# Designing an antibody Fv against an HMA domain-containing protein

Target sequence: MTSHRYEFRIAGHLAPSTREAFEGMTVRDAPPETVVRGTVVDDAHLHGVLALIQDLGLQVVAVQRVED

Starting Fv, with VH and VL each numbered sequentially: VH: EVQLVESGGGLVQPGGSLRLSCATSGFIFRVFFMSWVRQPPGKALEWLGFIRSRAMGYTTEYSASVKGRFSISRDNSQSILYLQMNTLRAEDSATYYCARSLFPHSPMTYWGQGTSVTVSS VL: DIVMTQSPSSLAVSAGEKVTMSCKSSQSLRYGDSDIYLLAWYQQKPGQSPKLLIYWASRRHSGVPDRFTGSGSGTDFTLTINGVQAEDLAVYYCKQNLSGVTFGGGTKLELK

All structures and outcomes here come from computation, not from binding measurements.

## Design 1

Problem: VH V31, in CDR-H1, rests against target L52 and L56. What happens with V to M at position 31?

Solution: The mutation is predicted to destabilize the complex greatly, and no reliable binding pose emerges. Compact valine probably fits against these leucines in a way that the longer methionine cannot. The starting Fv remains the working design.

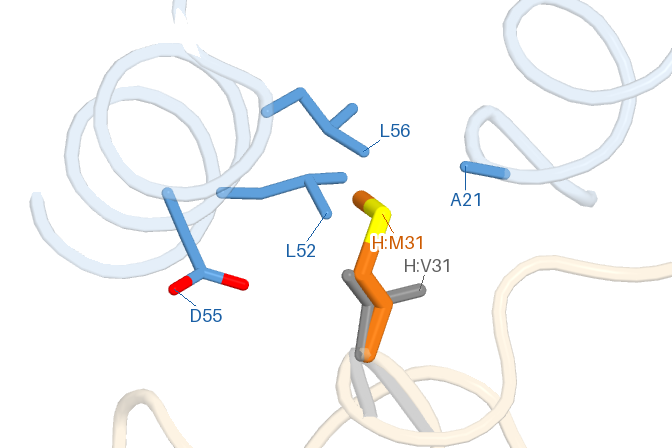
VH V to M at position 31, overlaid on the earlier pose near target A21, L52, D55 and L56, with the old side chain gray, the new one orange and the target blue. Throughout, dashed lines are the polar contacts of just the one model drawn; the text follows the consensus of the predictions, so the two can differ.

## Design 2

Problem: VH R100, in CDR-H3, forms salt bridges with target E20 and E23. VL Y31, in CDR-L1, lies against target V41 and D42 and hydrogen-bonds to D42. What follows from R to L at VH position 100 with Y to N at VL position 31?

Solution: A large destabilization is predicted, with no dependable pose, so both mutations are dropped. Leucine cannot pair with acids, and asparagine lacks tyrosine's broad ring. Either loss could be responsible.

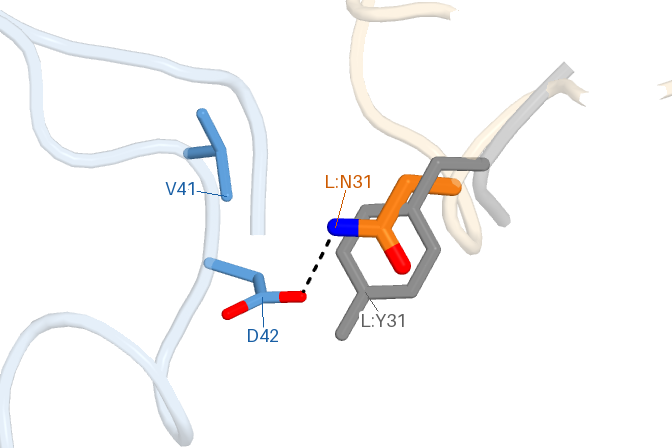
VL Y to N at position 31, with target V41 and D42.

## Design 3

Problem: VH R30, in CDR-H1, makes a salt bridge to target D55 and a hydrogen bond to its backbone. VH S101, in CDR-H3, only grazes target E23. How does the Fv fare with R to Y at position 30 and S to T at position 101?

Solution: The pair is predicted to destabilize the complex severely and is set aside. The Fv cannot be placed with confidence. Losing the positive charge beside D55 is a plausible cause, although the threonine may also contribute.

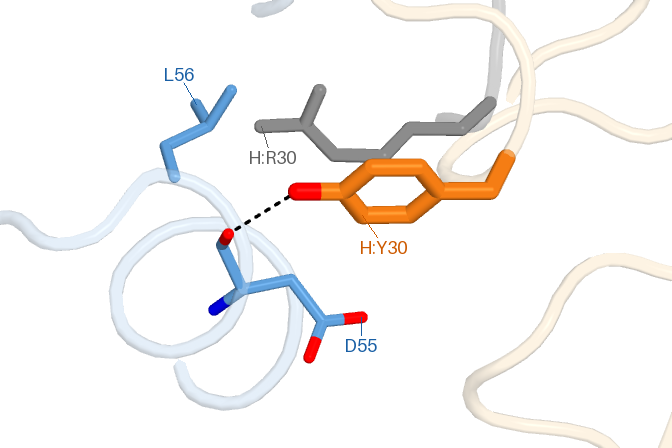
VH R to Y at position 30, with target D55 and L56.

## Design 4

Problem: VH I28, in CDR-H1, contacts target T18 and L56, while VL D35, in CDR-L1, has no consistent partner. What is the effect of I to Y at VH position 28 plus D to T at VL position 35?

Solution: The modelled complex is strongly destabilized and its pose is uncertain. Tyrosine may be too bulky for the space beside L56, but this design cannot separate the two mutations. Neither is kept.

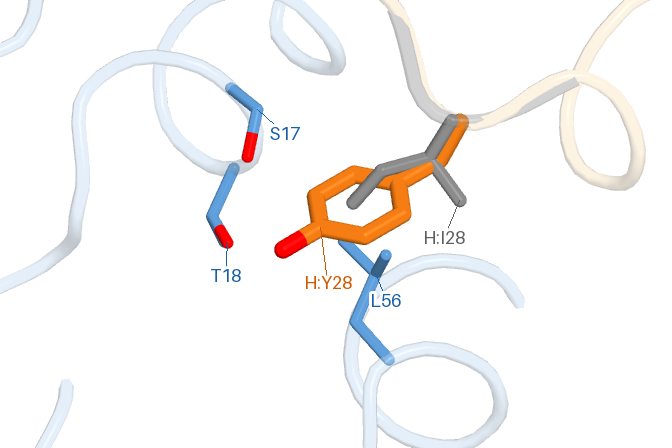
VH I to Y at position 28, overlaid on the earlier pose near target S17, T18 and L56.

## Design 5

Problem: VL I36, in CDR-L1, touches target S3 and V41. What does I to V at position 36 do?

Solution: This mutation is predicted to stabilize the complex greatly, and it enters the working design. Valine keeps the nonpolar contact with V41 and gives up the one with S3. A shorter side chain may let the loop settle more comfortably, though the contacts alone do not explain so large a gain.

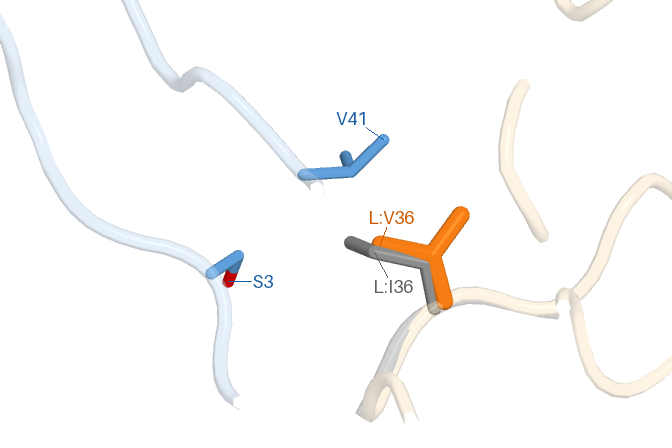
VL I to V at position 36, with target S3 and V41.

## Design 6

Problem: In the working design, VH I28 sits against target S17, T18 and L56. What comes of I to F at position 28?

Solution: The prediction is a sharp destabilization without a trustworthy pose, so isoleucine stays. This time the mutation stands alone. Together with the tyrosine in design 4, it suggests that the site has little room for an aromatic ring, with or without a hydroxyl.

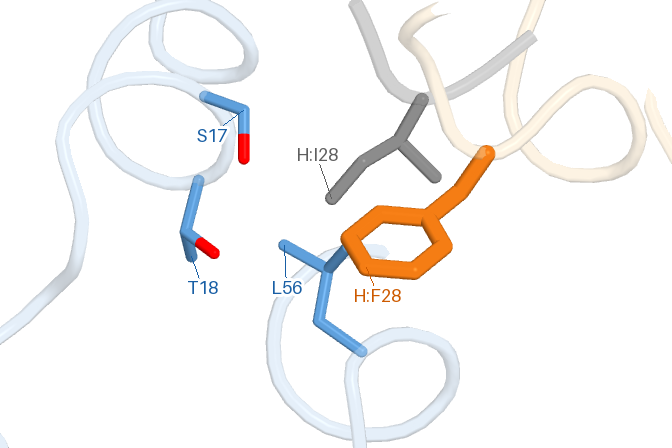
VH I to F at position 28, with target S17, T18 and L56.

## Design 7

Problem: VH H105, in CDR-H3, leans on target H45 and hydrogen-bonds to it. How does the complex respond to H to I at position 105?

Solution: Isoleucine is predicted to stabilize the complex and is carried forward. It still presses against H45, without the hydrogen bond, and nearby VH F103 gains a contact with target L52. Nonpolar packing across this helical face appears to be worth more than the polar bond it replaces.

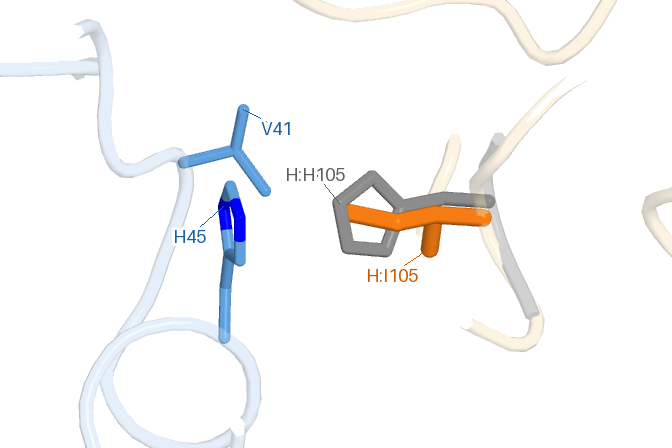
VH H to I at position 105, with target V41 and H45.

## Design 8

Problem: VH I105 now lies against target H45. What is the result of I to T at position 105?

Solution: The change is predicted to destabilize the complex, so the working design keeps isoleucine. Threonine makes no lasting contact with the target. It is branched like isoleucine but smaller and more polar, and probably offers H45 too little surface.

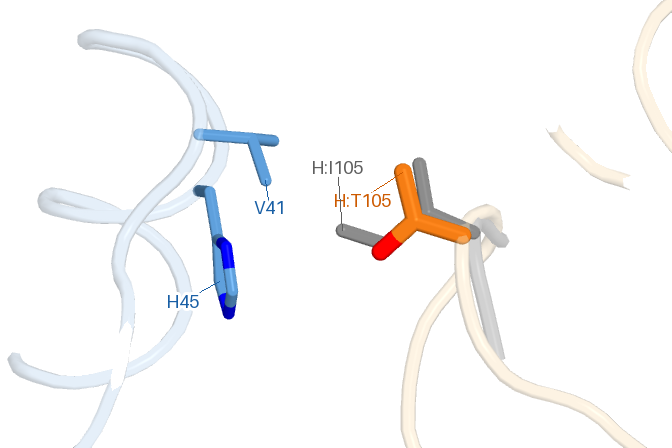
VH I to T at position 105, with target V41 and H45.

## Design 9

Problem: VL D33, in CDR-L1, shares a backbone-to-backbone hydrogen bond with target M1. What happens with D to G at position 33?

Solution: Predicted stability is essentially unchanged, and the mutation is not adopted. Glycine only brushes M1, and the hydrogen bond is gone. Neither that bond to the target's chain end nor the aspartate side chain seems to contribute much.

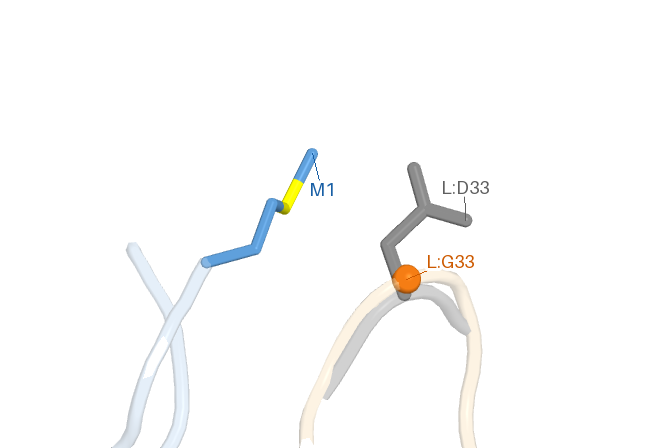
VL D to G at position 33, with target M1.

## Design 10

Problem: VH I105 still contacts target H45. What does I to A at position 105 bring?

Solution: A large destabilization of the complex is predicted, and isoleucine is retained. Alanine has no steady hold on the target. VH F103 also loses its contact with target L52, and VL Y31 its hydrogen bond to target D42. The trend from isoleucine through threonine to alanine suggests that bulk here helps seat the surrounding interface.

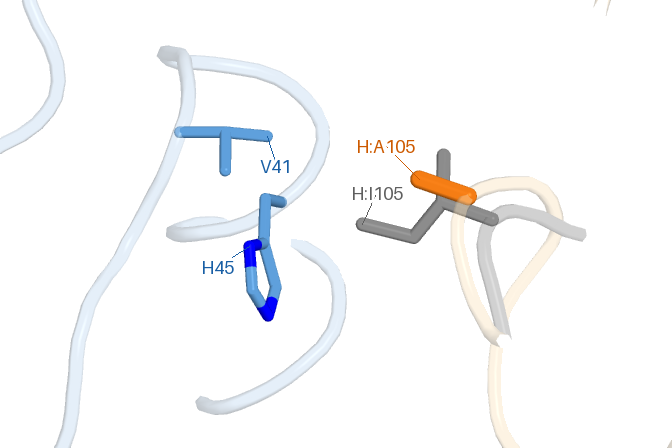
VH I to A at position 105, with target V41 and H45.

## Design 11

Problem: VL S34, in CDR-L1, makes glancing contact with target M1 and V41. How does S to T at position 34 fare?

Solution: The modelled complex is about as stable as before, so the working design stands. Threonine lightly touches target V41 and D42. Elsewhere, VL D35 loses hydrogen bonds it had been making to target S3, including to its backbone, and VL W56 no longer rests on target T39. These contacts appear dispensable.

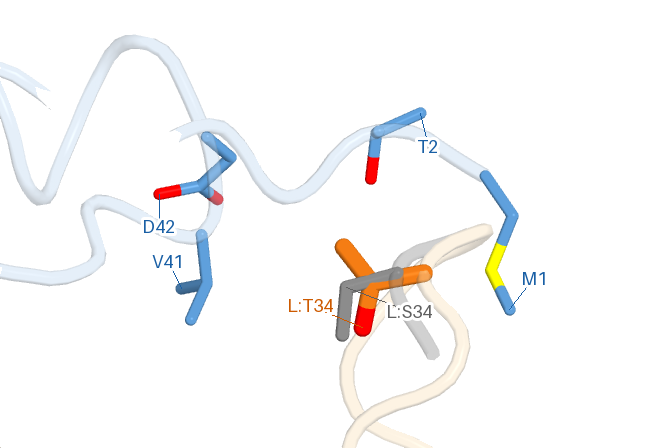
VL S to T at position 34, with target M1, T2, V41 and D42.

## Design 12

Problem: VH F27, in CDR-H1, skims target S17 and E20, and VL S34 skims target M1 and V41. What follows from F to M at VH position 27 together with S to T at VL position 34?

Solution: The combination is predicted to stabilize the complex, and both mutations join the working design. Methionine just reaches E20, threonine grazes M1, V41 and D42, and the same S3 and T39 contacts disappear as in design 11. Since threonine alone is neutral, the gain probably comes from methionine, by itself or in partnership. The contacts do not reveal why.

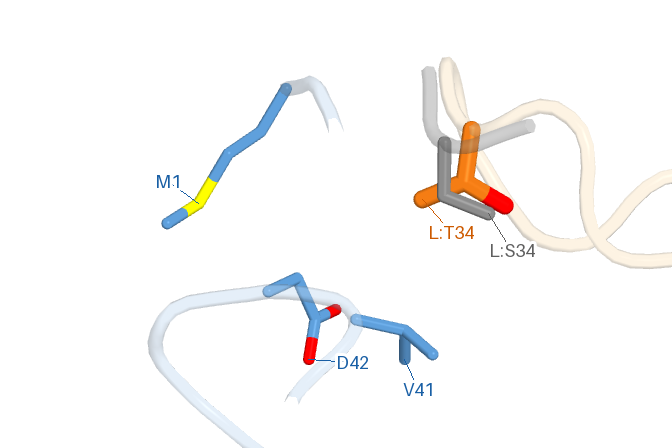
VL S to T at position 34, with target M1, V41 and D42.

## Design 13

Problem: VH V31 nestles against target L52, D55 and L56. VL W56, in CDR-L2, covers target V41 and H45. What is the effect of V to F at VH position 31 with W to H at VL position 56?

Solution: Together they are predicted to destabilize the complex greatly, leaving no credible pose, and both are discarded. Phenylalanine may crowd the leucines, as methionine seems to in design 1. Histidine also offers less nonpolar surface than tryptophan, so the cause cannot be assigned to one mutation.

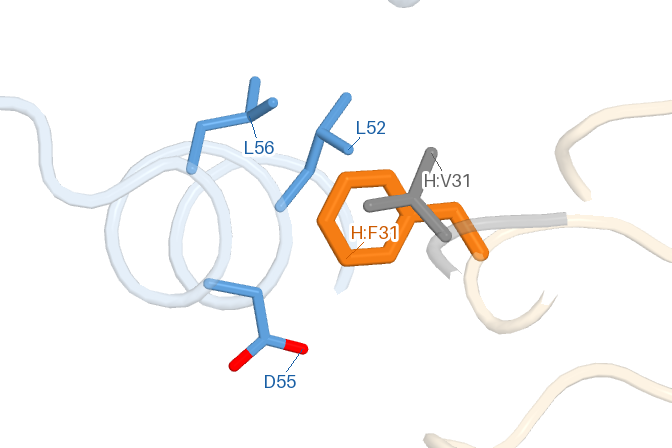
VH V to F at position 31, with target L52, D55 and L56.

## Design 14

Problem: VH T109, in CDR-H3, touches target E23 and hydrogen-bonds to it. What comes of T to I at position 109?

Solution: The prediction shows no appreciable change in stability, and threonine stays. Isoleucine keeps the contact but cannot make the side-chain hydrogen bond. That bond may matter little because E23 also pairs with VH R100.

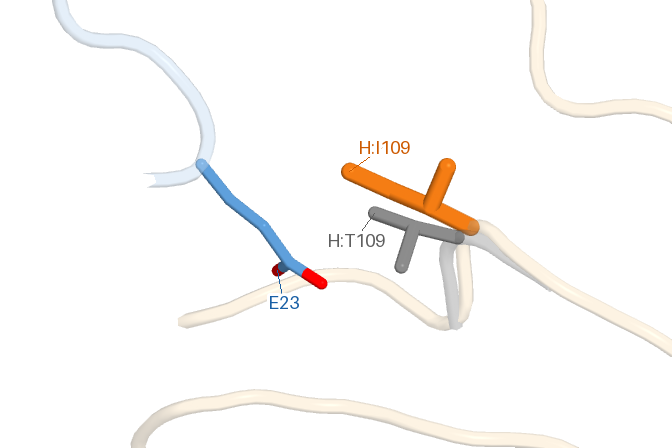
VH T to I at position 109, with target E23.

## Design 15

Problem: VH I28 now rests on target S17 and L56. What does I to V at position 28 do?

Solution: Predicted stability holds level, and the working design keeps isoleucine. Valine reaches the same target residues. Unlike the aromatic rings tried here, either branched aliphatic side chain seems to fit.

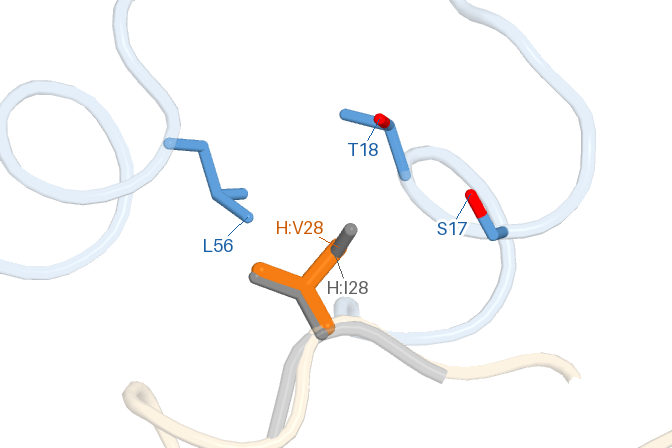
VH I to V at position 28, with target S17, T18 and L56.

## The final design and what the target favors

Design 12 is the best overall. It carries F to M at position 27 and H to I at position 105 in VH, and S to T at position 34 and I to V at position 36 in VL. It is predicted to stabilize the complex greatly relative to the starting Fv, and its interface is modelled with confidence.

Final sequence: VH: EVQLVESGGGLVQPGGSLRLSCATSGMIFRVFFMSWVRQPPGKALEWLGFIRSRAMGYTTEYSASVKGRFSISRDNSQSILYLQMNTLRAEDSATYYCARSLFPISPMTYWGQGTSVTVSS VL: DIVMTQSPSSLAVSAGEKVTMSCKSSQSLRYGDTDVYLLAWYQQKPGQSPKLLIYWASRRHSGVPDRFTGSGSGTDFTLTINGVQAEDLAVYYCKQNLSGVTFGGGTKLELK

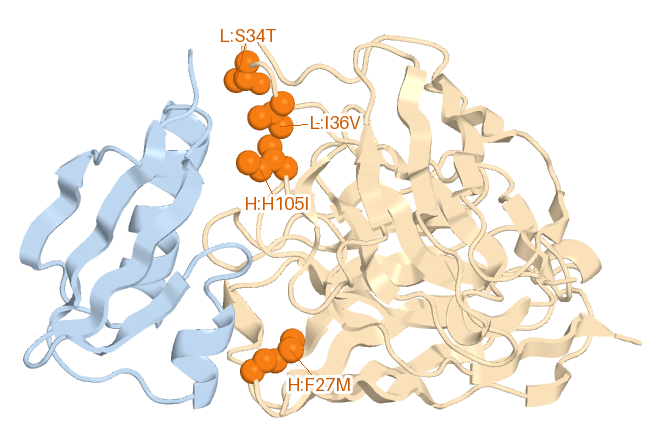
The final complex, with the target pale blue, the Fv pale orange and the mutated side chains as orange spheres.

The predictions favor closely fitted nonpolar side chains along the target's helical face from H45 to L56. Valine suits VH 31, beside L52 and L56, and isoleucine or valine suits VH 28. Isoleucine is the best residue tried at VH 105, against H45. VH L102 and F103, never varied, cover the ground between, with F103 on target H45, G48, V49 and L52.

Around target V41, the favored arrangement is valine at VL 36 alongside the aromatic VL Y31 and W56. Arginines meet the target's acids: VH R30 and R54 at D55, and VH R100 at E20 and E23. Keeping these aromatics and charges is prudent, although they are changed only in paired mutations, and R54 not at all. Methionine at VH 27 is favored in the company of VL T34, while VL 33, VL 34 and VH 109 tolerate the substitutions tried.

The models argue against aromatic rings at VH 28, larger side chains at VH 31 and small ones at VH 105.